Mutations in a minibinder against a putative ABC transporter ATP-binding protein

The target is a putative ABC transport system ATP-binding protein from Bacillaceae: MLFAIKDLVYKDILEIGEMDIPENKNTCIIGESGGGKSTLLKMFNKMYIPDKGTIHYKGNPIKDMDPVNLRREVVMISQTPLLFGDTIEENLQKGLIFSEKQTASREEMTQALKIVKLDKDLDTDAKELSGGERQRLSLGRVLLMKPEAYLLDEPTSALDEETELEVMKSFIVAAREHGGTVVMVTHSTNVAEQYGDEIIRISKR

The starting design is an 80-residue minibinder: PTKVELFKALVKAKDSEIDAIADRLMVGLTAKELAEIEEASKEIGSPRANMVLEATFVARQLFPPEKQANVLKDLVRENQ

A model of the two together, with the target as the first chain:
């Protein structure tokens, strides 16, 4: 079991009696817009703290876990395309370097770019990248970190549907091959049916 | 100043002001304060507020506490 939630309450946004998210399966959490799906994701890595209830990560209560160590294992993927340095290579390495992990080889970085379909050389000036290309660079950076859990917030909502669906499919496959578990929130039942091994619906509070 | 006031100041900050504000923002930042900052960013609604918010999330999520302020400074400058 990756996450186990019991009696969770957060403001007037979330009320969840029980929810279990399995390891090694892609879980899609669906529900109406404004139903607290994104807020729930931020609780899995202690970015936010619930008012009541418990969350267990791999059997351990997260309230007692060191949040930095937890976030190195449970990484939320940003939709905002930020740059972490001057070159593509520097951007890909920065997550590993600052999380005190081994840096990636050139082969690993090249493969990450192929997975996210960013056809650029590692020495490319990152400022030349479009917003969409910067988004794919961010996905590649997190993929190289090889976290235990990837938290994806509406990963297809802002992008050209055909291309971004293929990028997300490749990303999910690669994340699974690295031994990670993907947890995705979306308001689209079609996206959930396409990507979800498990589908969990949450209701408005 | 509250963390929300420091965040709003960082959104408006000139380059020379970034270091001092980022240092004060990241020291002892709690999950409750971070949620308040997110609400303030939505209220502002500008692309720069969103960038500063995301830089704060990234610094807090990916980096140990002693590096978070310097990461925030770098991200804000690189994404202006």
């Amino acid at each position: 079991m990756l996450f186990a939630i019991k009696d969770l309450v957060y403001k007037d946004i979330l009320e969840i009696g029980e929810m279990d998210i399995p390891e090694n399966k892609n879980t899609c959490i669906i529900g109406e817009s404004g139903g607290g799906k994104s807020t729930l994701l931020k609780m899995f890595n202690k970015m936010y703290i619930p008012d009541k209830g418990t969350i267990h990560y791999k059997g351990n209560p997260i309230k007692d876990m060191d949040p930095v160590n937890l976030r190195r294992e449970v990484v939320m993927i940003s939709q905002t395309p930020l740059l972490f340095g001057d070159t593509i290579e520097e951007n890909l390495q920065k997550g590993l370097i600052f999380s005190e992990k081994q840096t990636a080889s050139r082969e690993e970085m090249t493969q990450a770019l192929k997975i996210v379909k960013l056809d650029k050389d590692l020495d490319t000036d990152a400022k030349e990248l479009s917003g969409g290309e910067r988004q794919r660079l961010s996905l590649g950076r997190v993929l190289l970190m090889k976290p235990e859990a990837y938290l994806l917030d509406e990963p297809t909502s802002a992008l050209d549907e055909e291309t971004e669906l293929e990028v997300m499919k490749s990303f999910i496959v690669a994340a699974r091959e690295h031994g990670g578990t993907v947890v995705m929130v979306t308001h689209s039942t079609n996206v959930a049916e396409q990507y979800g091994d498990e589908i969990i619906r949450i209701s408005k509070r | 100043p509250t963390k929300v006031e420091l965040f709003k100041a960082l959104v408006k900050a000139k380059d020379s002001e970034i270091d001092a504000i980022a240092d004060r923002l990241m020291v002892g930042l709690t999950a409750k304060e971070l949620a308040e900052i997110e609400e303030a960013s939505k209220e502002i609604g500008s692309p720069r507020a969103n960038m500063v918010l995301e830089a704060t999330f990234v610094a807090r999520q990916l980096f140990p506490p002693e590096k978070q302020a310097n990461v925030l400074k770098d991200l804000v400058r690189e994404n202006q």

The site consists largely of target loops. The binder's third helix lies against target Y48, its fourth runs from target K42 and M47 across M76 to F84, and its fifth meets the target loop carrying L82, L83 and F84. All structures and binding effects described here are computed predictions; none has been measured.

1. What does L75→F do in the binder's fifth helix? It is predicted to be tolerated. Leucine rests against target F84, while phenylalanine also reaches target L82 and F98. The wider hydrophobic contact brings no clear gain, so the starting design remains the current lead.

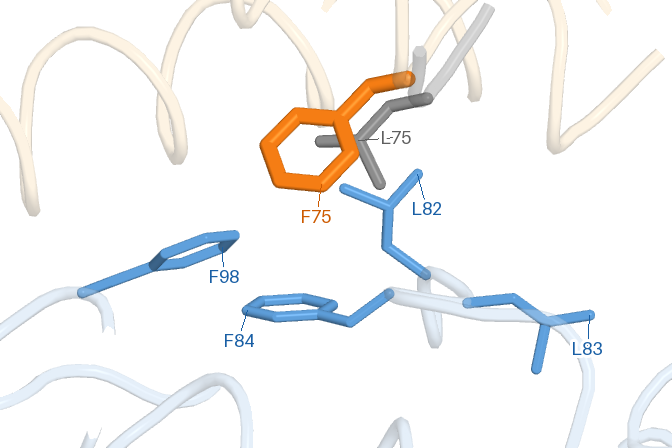
L75→F with target L82, L83, F84 and F98; in close-ups the old side chain is gray, the new one orange and target residues blue. Dashes in these pictures mark polar contacts in a single prediction; the text counts only contacts that most of the models share.

2. How does A35→E fare in the third helix? Predicted affinity is about the same. Glutamate keeps alanine's contact with target Y48, adding a hydrogen bond to target Y10 and a salt bridge to target K11. These may only repay the cost of drawing a charged group away from water. Alanine stays.

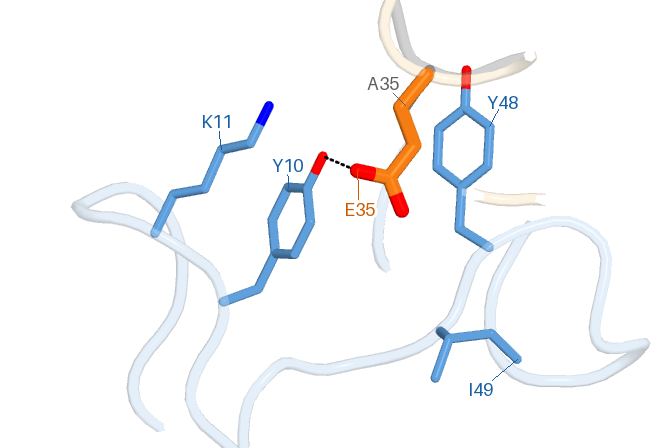
A35→E with target Y10, K11, Y48 and I49.

3. What follows from F57→M in the fourth helix? The mutation is computed to be neutral and is not kept. Methionine touches target K42, M47 and Y48 just as phenylalanine does, suggesting that a flexible hydrophobic chain can stand in for the ring.

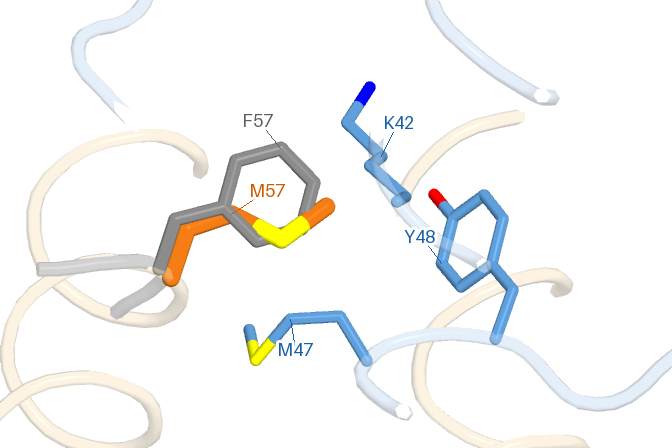
F57→M with target K42, M47 and Y48.

4. What happens with D74→E + E78→I in the fifth helix? Predicted affinity increases, and this becomes the current lead. Aspartate 74 has no stable partner, whereas the longer glutamate forms a salt bridge with target K94. Glutamate 78 only grazes target L83, F84 and G85, whereas isoleucine settles against L83, a nonpolar match. This trial alone cannot divide the credit.

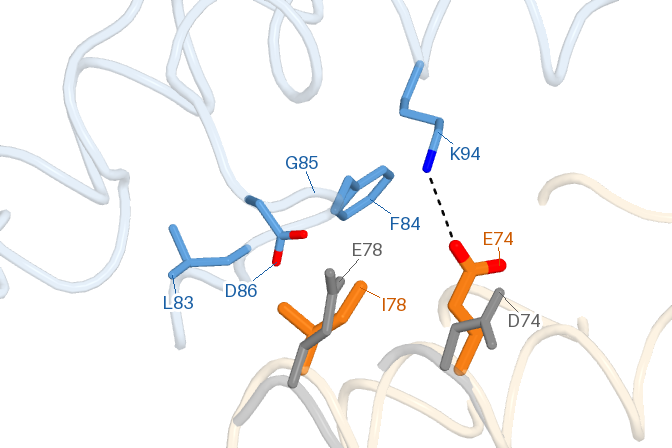
D74→E + E78→I with target L83, F84, G85, D86 and K94.

5. Does D15→L + S16→E, in the second helix, change anything? Predicted affinity holds level, and the pair is set aside. Neither position makes lasting contact with the target before or after, which probably explains the indifference.

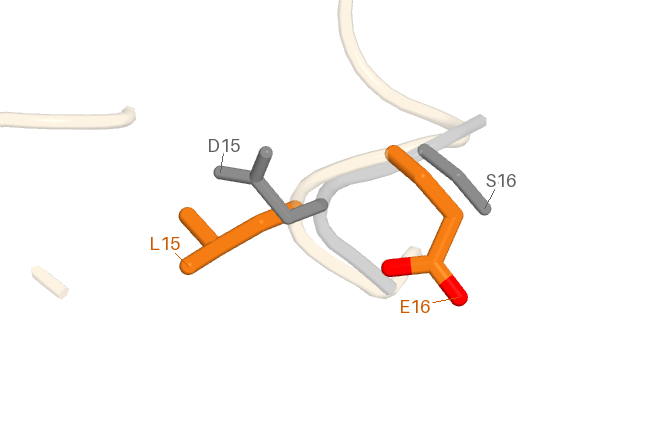
D15→L + S16→E, with no target residue near enough to draw.

6. What about L53→Y in the fourth helix? It is computed to be strongly favorable and joins the current lead. Leucine has no consistent target contact, but tyrosine hydrogen-bonds to target K42 and Y48. Its rigid ring plausibly delivers a hydroxyl to polar groups that leucine cannot engage. Neighbors adjust too: binder F57 trades target Y48 for M76, and binder Q61 picks up target M47.

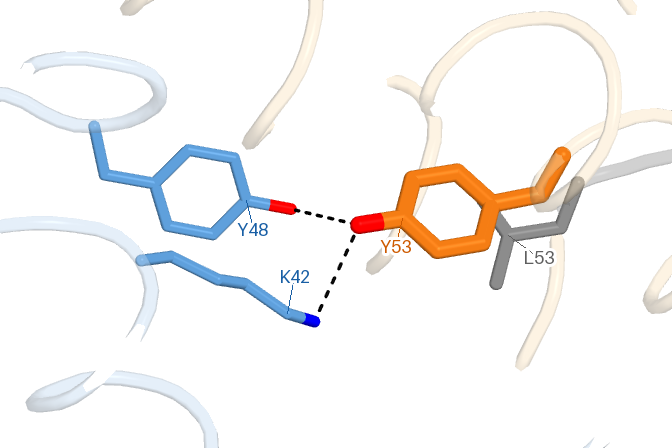
L53→Y with target K42 and Y48.

7. How does the fifth helix respond to E74→L + N79→W? Predicted affinity decreases sharply, so the current lead stands. Leucine gives up the salt bridge to target K94 and merely brushes target F84. Tryptophan retains asparagine's contacts with target L82 and L83 and reaches target R134, but loses the hydrogen bond to the L83 backbone. Binder I78 also comes off that leucine. The bulky ring may unseat this end of the helix, though neither mutation is tested alone.

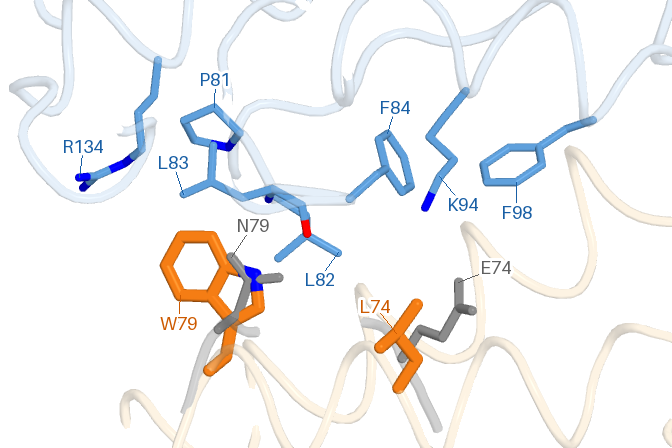
E74→L + N79→W with target L82, L83, F84, K94 and R134 among the residues drawn.

8. What does E38→M do in the third helix? It is computed to be unfavorable and is dropped. Glutamate forms a salt bridge with target K42 and hydrogen-bonds to target Y48 while lying against it. Methionine preserves only the nonpolar contact with Y48, so the carboxylate appears to be what counts.

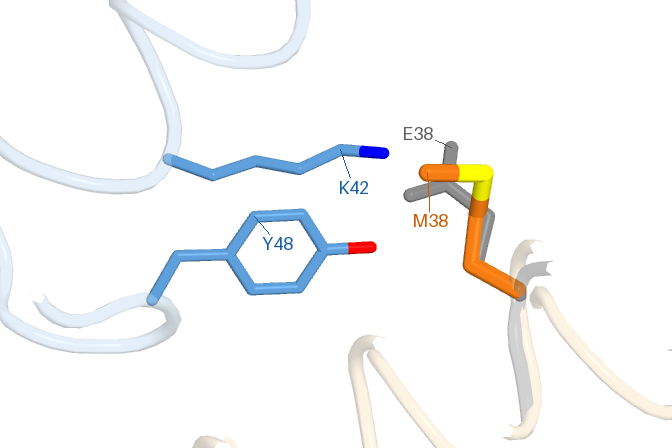
E38→M with target K42 and Y48.

9. And E39→A, one position along? It is predicted to be tolerated, leaving the current lead unchanged. Glutamate's salt bridge to target K11 disappears, and alanine puts nothing in its place. Together with trial 2, this suggests that pairing with K11 is worth little.

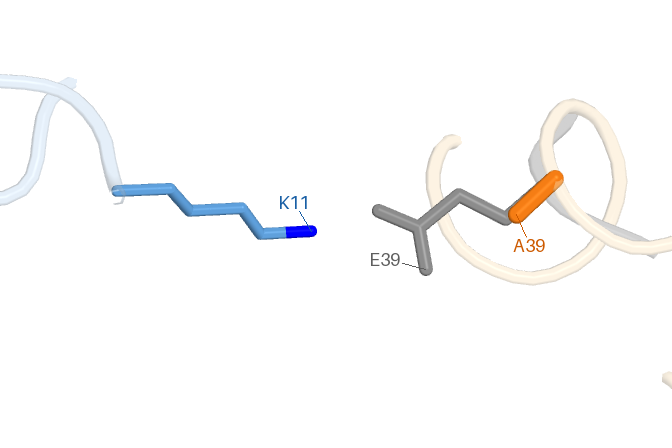
E39→A with target K11.

10. What comes of Q61→R in the fourth helix? It is predicted to be severely damaging, and glutamine stays. Glutamine hydrogen-bonds to target N45 and the M76 backbone while nestling among target M47, R71 and M76. Arginine instead makes backbone-mediated hydrogen bonds with target K46 and R71. Meanwhile, binder A31 and L34 lose target Y48, and binder F57 loses target K42. A longer, positive side chain beside the target's arginine probably pushes the binder out of position.

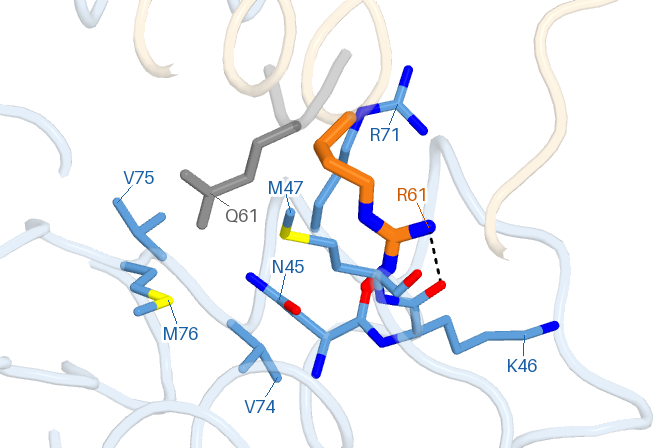
Q61→R with target N45, K46, M47, R71, V74, V75 and M76.

11. How does its neighbor fare with R60→W? The mutation is computed to be highly unfavorable and is discarded. Arginine leans on target M47, close to the like charge of target R71. Tryptophan removes that repulsion and touches both residues, yet binder A31, L34 and F57 lose the same contacts as in trial 10. A broad, rigid ring seems to cost more in overall fit than charge relief can return.

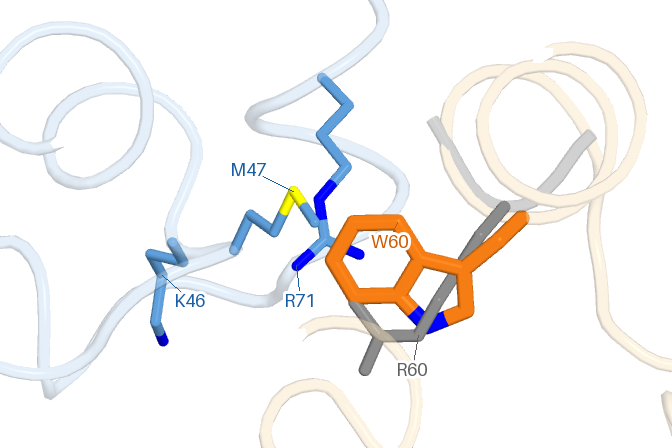
R60→W with target K46, M47 and R71.

12. What is the effect of E74→T in the fifth helix? Predicted affinity is essentially unchanged, and the current lead keeps glutamate. Threonine loses the salt bridge to target K94 and finds no other partner, so that bridge looks dispensable. This points, indirectly, to E78→I for the gain in trial 4 and to N79→W for the loss in trial 7.

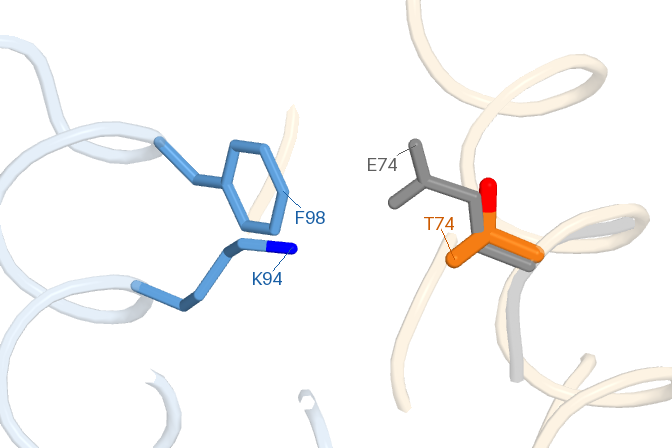
E74→T with target K94 and F98.

13. Does A31→S matter in the third helix? It is computed to be neutral and is not carried forward. Alanine's contact with target Y48 gives way to hydrogen bonds from serine to the backbone of target K46 and M47, apparently an even exchange.

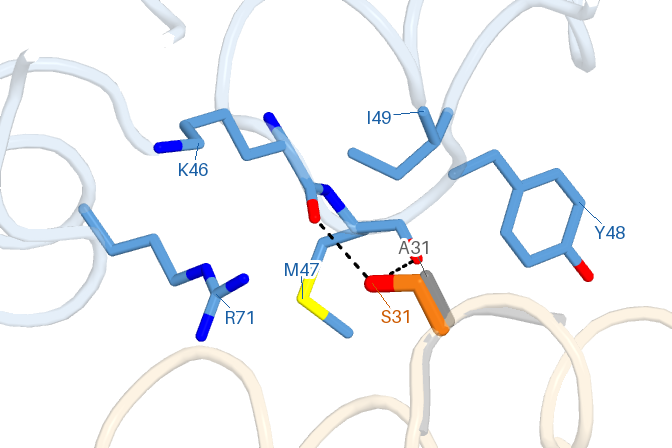
A31→S with target K46, M47, Y48, I49 and R71.

14. What happens with F63→A, in the loop between the fourth and fifth helices? It is predicted to be advantageous and enters the current lead. Phenylalanine sits against target F98, which alanine scarcely reaches. However, binder Q61 now meets target V75, and binder P64 meets target E100, although binder E66 also approaches that like charge. Removing the ring may let the loop settle closer, but the contacts do not establish the cause.

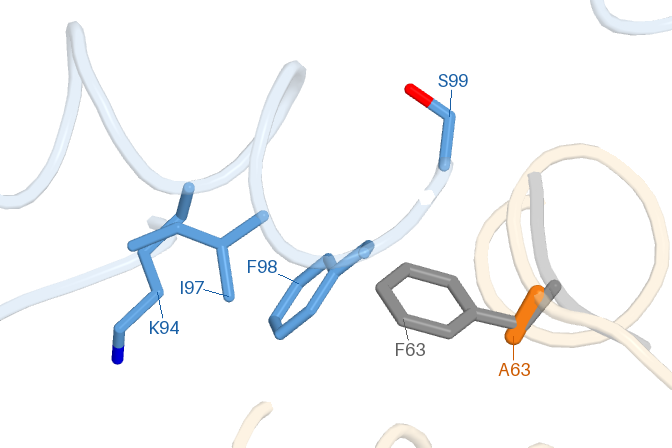
F63→A with target K94, I97, F98 and S99.

15. What does V71→M do in the fifth helix? It is predicted to be tolerated, with no clear benefit, so valine stays. Valine touches target F98, and methionine extends to target F84 as well, but binder L62 loses its contact with F98. The hydrophobic contact seems simply to be redistributed.

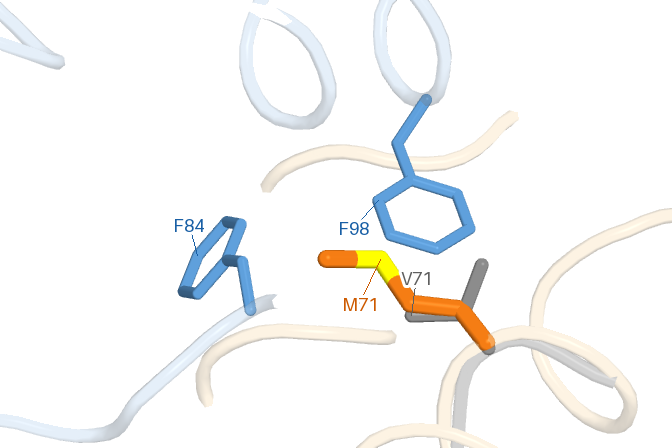
V71→M with target F84 and F98.

The best design overall carries L53→Y + F63→A + D74→E + E78→I. It is computed to be far more favorable than the start, and its interface is predicted with confidence.

Its sequence is: PTKVELFKALVKAKDSEIDAIADRLMVGLTAKELAEIEEASKEIGSPRANMVYEATFVARQLAPPEKQANVLKELVRINQ

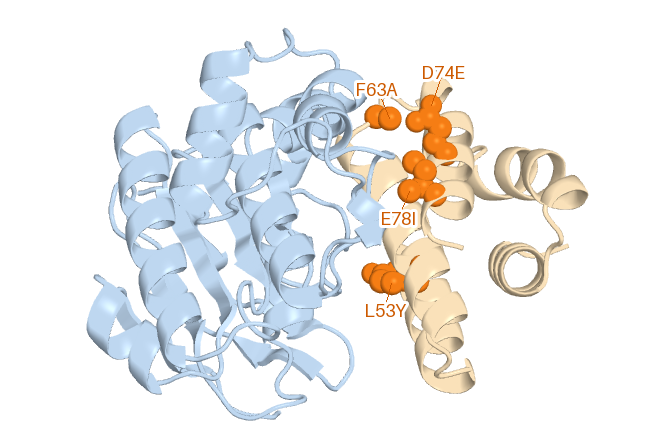
The final complex, with the target pale blue, the binder pale orange and side chains that differ from the start as orange spheres.

What, then, does this target want from a binder? The predictions favor well-placed polar groups around target K42 and Y48: glutamate at binder position 38 and tyrosine at 53, with phenylalanine or methionine at 57 alongside. They favor glutamine at 61, bonding to target N45 and the M76 backbone, and a small residue at loop position 63. At target L83, they appear to prefer binder isoleucine 78 and asparagine 79, though that evidence comes from paired mutations. Hydrophobic binder residues V58, L62, V71 and L75 cover the patch formed by target F84 and F98, where enlarging 71 or 75 adds nothing evident.

The predictions argue against methionine at binder position 38, tryptophan at 60, arginine at 61, and leucine at 74 combined with tryptophan at 79. Salt bridges to target K11 and K94 look optional. Overall, they favor side chains that suit their local partners while leaving the binder's helices seated, since an added contact alone does not ensure higher predicted affinity.